A phenylalanine exposed on the side of a helix marked the middle of the site on this target, a four helix bundle protein from Bacteroidota. Arginines and lysines lay to one side of it, and a nonpolar patch bordered by charged residues lay to the other.

Target sequence: MAYQNFTDLDVYKECRQFRMAISLLVKARFPPDEKFRLADQILRSSRSITANIAEGHGRYYYKENIRFCRISRASLFETLEHLITAFDEKYISDEQLVDYKAKVDLCGRLLNGYINFLKKQQKPREEDG

Starting binder, 88 residues: MDEIDKLAKEAVEKDDEEAIEKFAEALKKNKEFIELQERLKKFMGLDDKEDAAYLLYELFKRYGGGKNFKDFIKKLDKKISKFEKFER

In silico complex, binder last:
């Protein structure tokens, strides 16, 4: 594979857009008393998504990259859980939760596909009939 | 200590590929967690049981809080159930 910056990865680009959407949602909807509570938690988890993709991309071994991508996927789940909490607290609407869940799904599909791609790079190509 | 709780604790303590894989393999075969793994697969769009097992490991590492894996699973189940009720 030709060398590319992690910022060129489709999975990184989409997860970055999601991270930015989360930041805007927090600014628009979370009350100030959540600044060091739920707001801090969701900002950290959403930022961890892209940070771990980038960290994995810098690793020499494919299995290390996969491990960081699995960590990133867990951060994506965590961010969704924080969105559900924000809905429970009535900071965001049903429509916003559904919309952001769709963003999580898109990021998840790209992450899952990237992990599968990396798994194939670990093994010699095989022709299965 | 239950086998799955022991393997979970060992995986978190060692945090290496062999210990994590051993735990993930035990999760894939444990009937007690099969339903939760299938729900998690659907919820996160995962391809297989391996992906679900590794996601459970990473979440347990983050949220286990020194508790055993079975207690963590009960807490996780409640969180997933909340979202499943909403999406219905």
């Amino acid at each position: 594979m030709a060398y590319q910056n992690f910022t060129d990865l489709d999975v990184y680009k989409e997860c970055r857009q999601f991270r930015m959407a989360i930041s805007l949602l927090v600014k628009a909807r979370f009350p100030p008393d959540e600044k060091f509570r739920l707001a801090d938690q969701i900002l950290r988890s959403s930022r961890s998504i892209t940070a771990n993709i980038a960290e994995g991309h810098g690793r020499y071994y494919y299995k290390e990259n996969i491990r960081f991508c699995r960590i990133s996927r867990a951060s994506l789940f965590e961010t969704l859980e924080h969105l559900i909490t924000a809905f429970d607290e009535k900071y965001i609407s049903d429509e916003q939760l559904v919309d952001y869940k769709a963003k999580v799904d898109l990021c998840g599909r790209l992450l899952n596909g990237y992990i599968n791609f990396l798994k194939k790079q670990q093994k010699p190509r095989e022709e299965d009939g | 200590m239950d086998e799955i709780d022991k393997l979970a604790k060992e995986a978190v303590e060692k945090d290496d590929e062999e210990a994590i894989e051993k735990f993930a393999e035990a999760l894939k075969k444990n009937k007690e967690f099969i339903e939760l793994q299938e729900r998690l697969k659907k919820f996160m769009g995962l391809d297989d049981k391996e992906d679900a097992a590794y996601l459970l490991y990473e979440l347990f590492k983050r949220y286990g809080g020194g508790k055993n894996f079975k207690d963590f699973i009960k807490k996780l189940d409640k969180k997933i159930s909340k979202f499943e009720k909403f999406e219905r």

All structures and binding outcomes were computed, and none was measured. The starting design laid helices 3, 4 and 5 around that phenylalanine, the target's F77. Each variant was made from the reference, the best design so far, and compared with it.

The first variant, E87D, left predicted binding unchanged. In binder helix 5, E87 had formed a salt bridge with target K101, and the shorter aspartate found no steady partner. The bridge appeared dispensable.

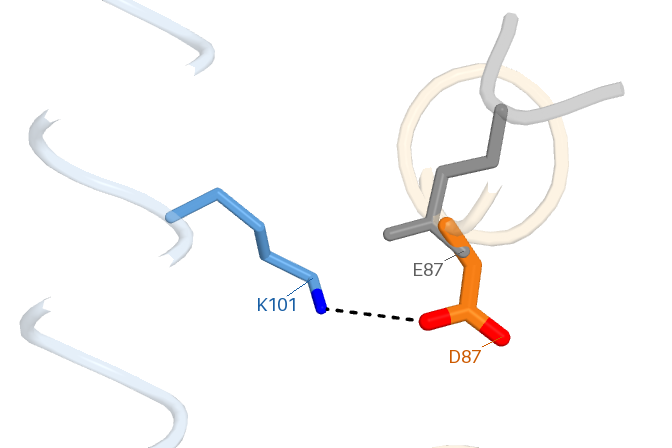
E87D near target K101, with the old binder laid onto the new pose, the old side chain gray, the new one orange and target residues blue. Dashes in these pictures mark polar contacts in a single prediction; the description keeps to bonds found in a majority of the models.

L55V with F86V also came out level in the prediction. In helix 4, V55 kept the leucine's contact with target A74 and added R73. In helix 5, V86 still met target F87, D94 and L97, so smaller nonpolar side chains seemed adequate.

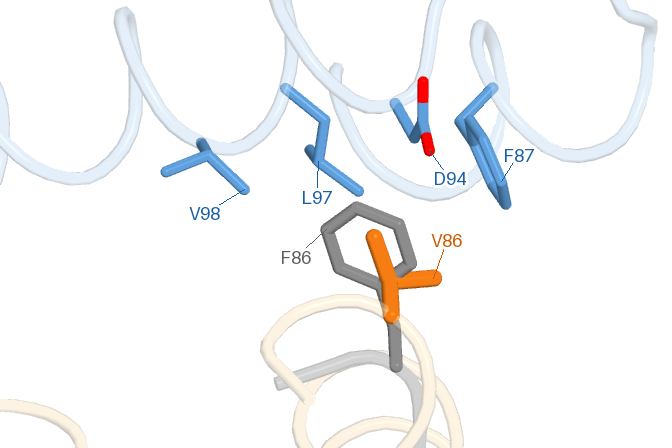
F86V beside target F87, D94, L97 and V98.

M44L with F83D was predicted to bind more weakly. In helix 3, L44 kept target F77 but lost L76. In helix 5, F83 had rested against target I84, L97 and K101, whereas aspartate retained only I84 and sat close to target E81. Lost nonpolar cover and repulsion between the acids were plausible causes, though neither edit was tested alone.

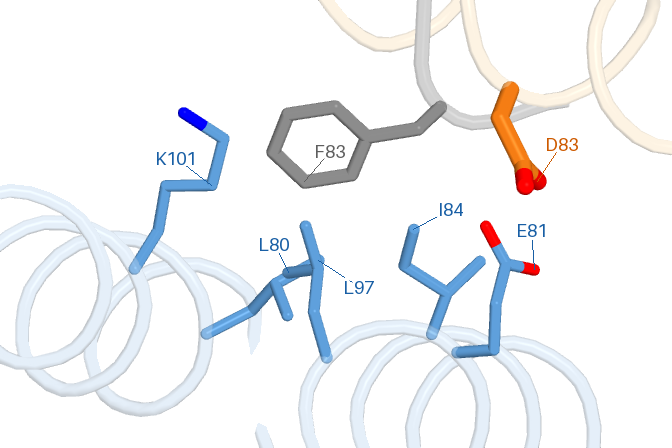
F83D with target L80, E81, I84, L97 and K101.

For F43L with M44F, predicted affinity held steady. L43 gave up the phenylalanine's contacts with target F77 and L80 and only grazed K101 and D105. F44 covered both F77 and L80, and made a backbone hydrogen bond to target N112. Moving the ring one position along may have let one edit offset the other.

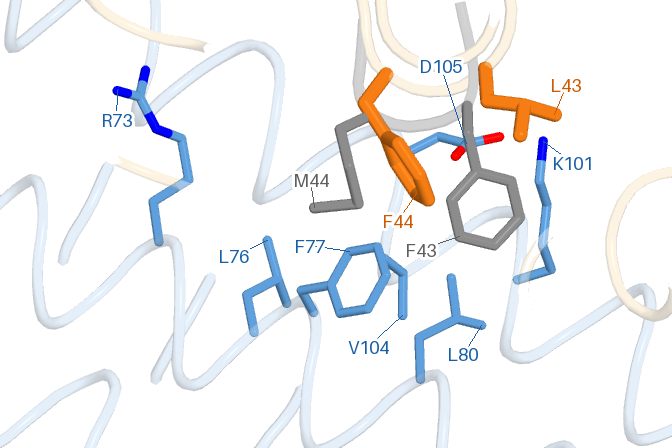
F43L and M44F among target R73, L76, F77, L80, K101, V104 and D105.

F86L with E87S made no appreciable difference to predicted binding. L86 touched only target F87, and serine lost the bridge to target K101. Neither original side chain seemed essential at this end of helix 5.

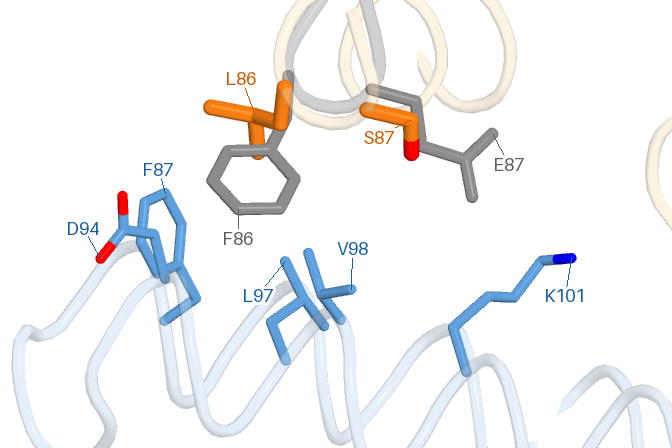
F86L and E87S near target F87, D94, L97, V98 and K101.

D47N with E58R came out far behind in the prediction. Binder loop residue 47 exchanged a hydrogen bond to target N116 for one to the backbone of N112. In helix 4, R58 lay against target I71 and A74 as the glutamate had, but binder D15 lost its salt bridge to target R67. Together the edits removed two acids and added a base near an arginine-rich surface, which probably worsened the electrostatic match.

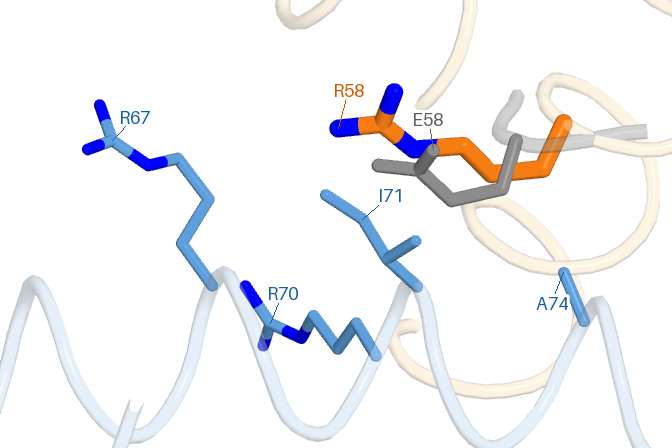
E58R beside target R67, R70, I71 and A74.

With F86M, predicted binding was unchanged. Methionine kept target F87 and L97 while letting go of D94, another sign that this position accepted varied nonpolar side chains.

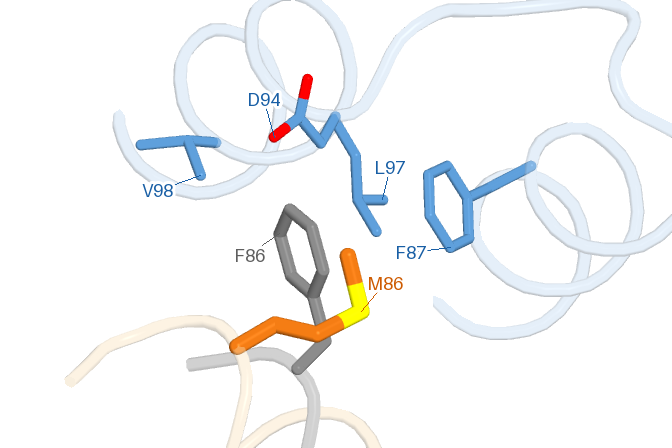
F86M with target F87, D94, L97 and V98.

D51M was predicted to destabilize the complex severely. In helix 4, D51 had lain against target R73 and formed salt bridges with both R73 and K119. Methionine made no steady contact, the pose shifted, and binder E50 took up R73. This single edit suggested that a carboxylate between the two basic side chains helped hold the binder in register.

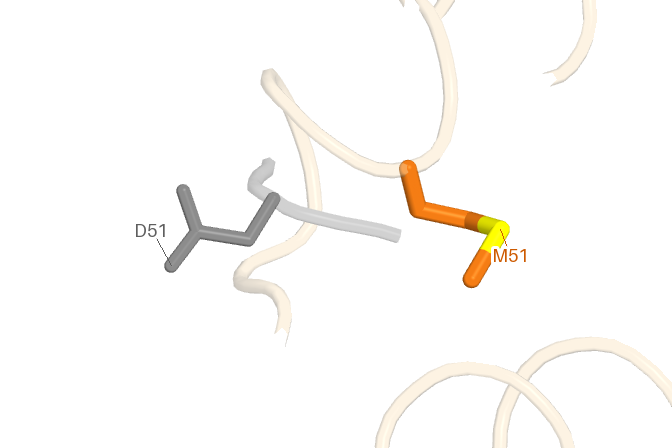
D51M, with the old binder laid onto the new pose and no target residue near enough to draw.

Predicted affinity was much lower for E58K with R62E. The variant could not be placed reliably on the target, so its contacts were unknown. In the reference, R62 of helix 4 had hydrogen bonded to target S75 and the backbone of I71 and A74, and had paired with E78. The double charge reversal may have set an acid against target E78 and a base near target R67 and R70.

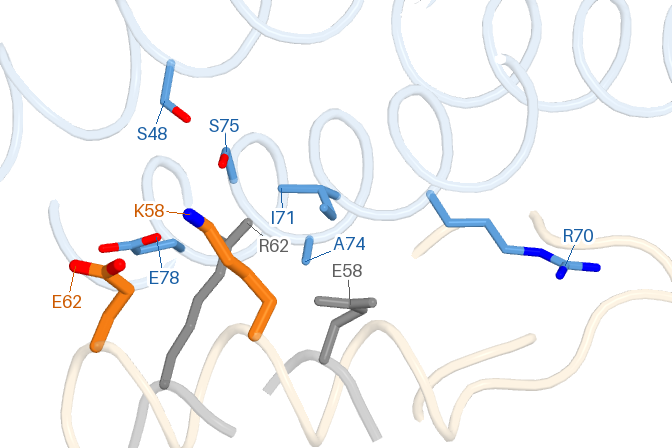
E58K and R62E with target S48, R70, I71, A74, S75 and E78.

R62M alone was neutral in the prediction. Methionine gave up the arginine's hydrogen bonds and salt bridge and simply rested against target A74 and E78. Polar bonds at an exposed site compete with water, which may explain why nonpolar contact could replace them.

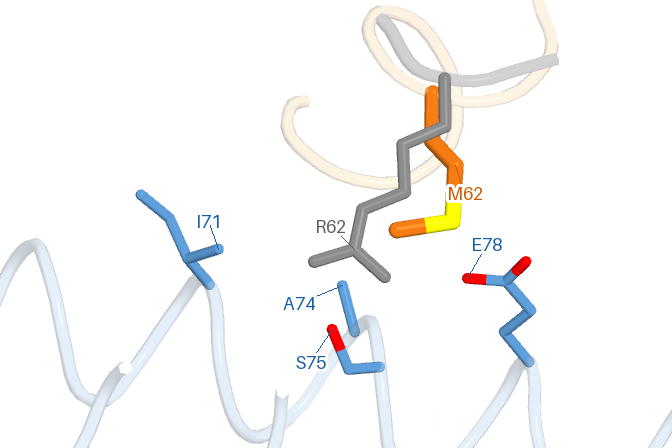
R62M beside target I71, A74, S75 and E78.

L59A with F83P reduced predicted binding. L59 in helix 4 had touched target A74 and F77, and neither new residue kept a steady contact, although binder L55 and I80 now reached F77. Proline also lacks a backbone amide hydrogen and may have disturbed helix 5. The two effects could not be separated.

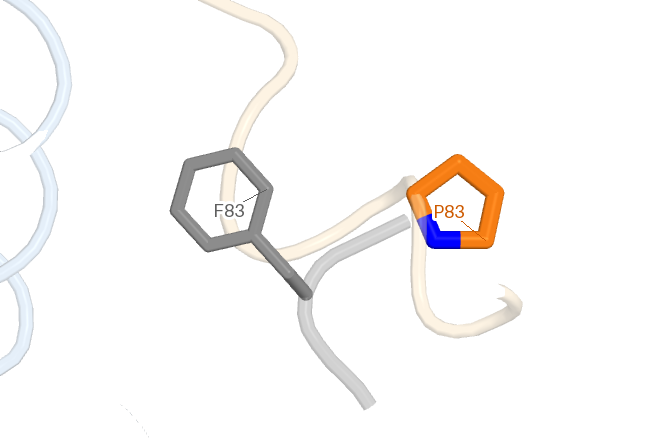
F83P, with the old binder laid onto the new pose and no target residue within drawing range.

R62I was predicted to bind more tightly and became the reference. Isoleucine replaced the polar network with contacts to target A74 and E78, while binder L55 gained target R73 and binder Y63 moved from target E78 to F77. Methionine had touched the same two residues without a gain, so the contacts did not fully explain the result. The more rigid, branched side chain may have fitted better and favored the tyrosine's new position.

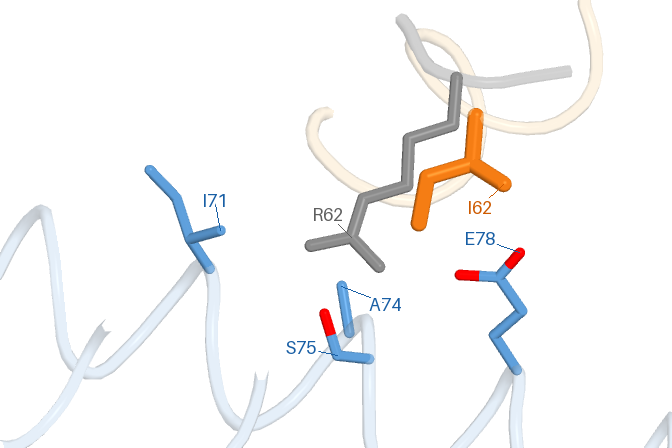
R62I with target I71, A74, S75 and E78.

On this new reference, M44F with I62K gave lower predicted affinity. F44 spread beyond target F77 to R73, L76 and V104. K62 bonded to target S75 and E78 but left A74, and binder Y63 lost F77. Undoing the isoleucine's fit may have outweighed the new contacts, though the phenylalanine could also have contributed.

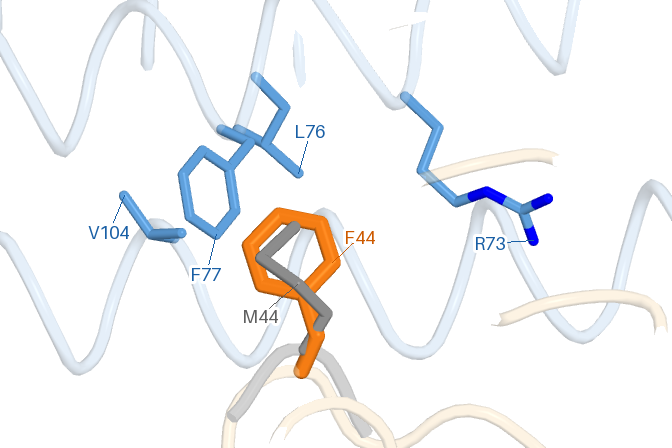
M44F among target R73, L76, F77 and V104.

L59S with K82H left predicted binding about where it was. Serine only brushed target A74 and F77, but binder L55 reached F77, perhaps compensating. In helix 5, H82 lost target I84 and replaced the lysine's salt bridge to D88 with a hydrogen bond. This tolerance at 59 pointed toward the proline as the likelier problem in L59A with F83P.

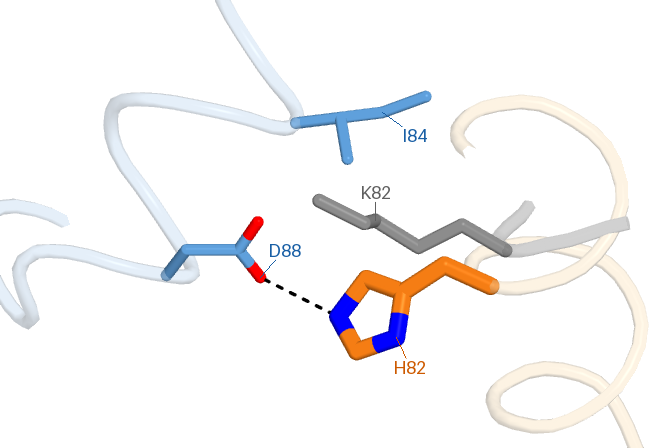
K82H beside target I84 and D88.

K49L with E87F improved predicted binding, and both edits were carried forward alongside R62I. Position 49 in helix 4 had no steady target contact before or after. The binder's new F87 traded the K101 salt bridge for a broad contact with target L80, I84, L97 and K101. Covering that largely nonpolar patch was the likeliest source of the gain, since aspartate and serine had lost the same bridge without benefit, but K49L was never separated from it.

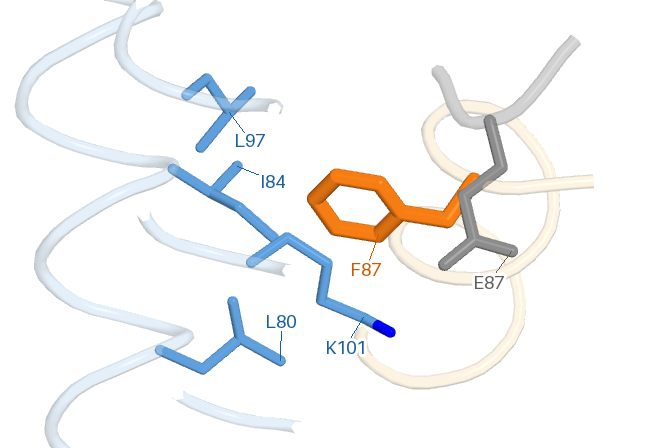
E87F with target L80, I84, L97 and K101.

M44F with I62K, repeated on the updated reference, came out behind in the prediction. F44 now met target F77 and L80, and K62 again paired with target E78 while leaving A74. Binder L40 and Y63 both lost F77, so poorer enclosure of that ring may have contributed.

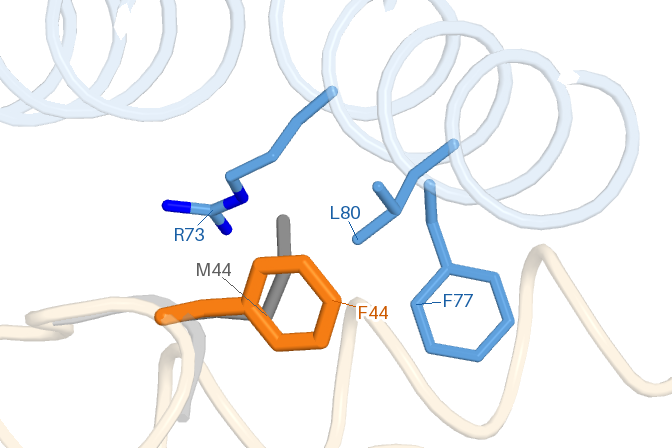
M44F beside target R73, F77 and L80.

The best design overall carried K49L, R62I and E87F, and came out far ahead of the start in the prediction, with a confidently modelled interface.

Final binder: MDEIDKLAKEAVEKDDEEAIEKFAEALKKNKEFIELQERLKKFMGLDDLEDAAYLLYELFKIYGGGKNFKDFIKKLDKKISKFEKFFR

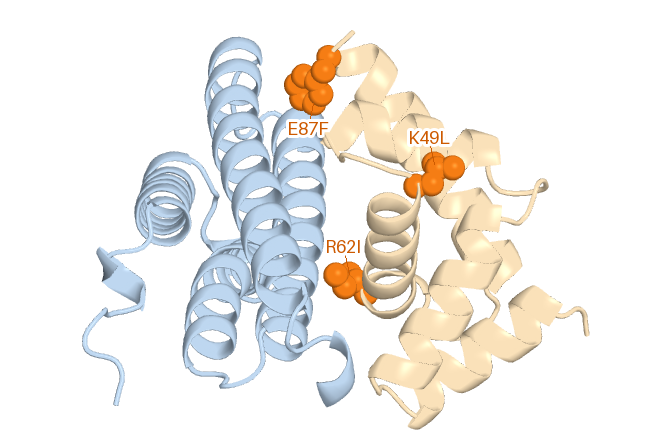
The whole final complex, with the target pale blue, the binder pale orange and side chains that differ from the start as orange spheres.

Taken together, the predictions favored nonpolar cover for the target's F77, supplied by binder L40, M44, L59, Y63, L76 and F83, and its extension over the target's L80, I84 and L97 by a phenylalanine at binder 87. At binder 62, facing target A74 and E78, isoleucine did better than arginine or methionine. The target's basic end called for acids, most clearly binder D51 between R73 and K119.

Binder 86 accepted several nonpolar residues, and 55, 59 and 82 tolerated the replacements in at least one pairing. The predictions argued against removing the charge at 51. On the evidence of paired edits only, they also disfavored a base at 58, an acid or lysine at 62, and aspartate or proline in place of the ring at 83.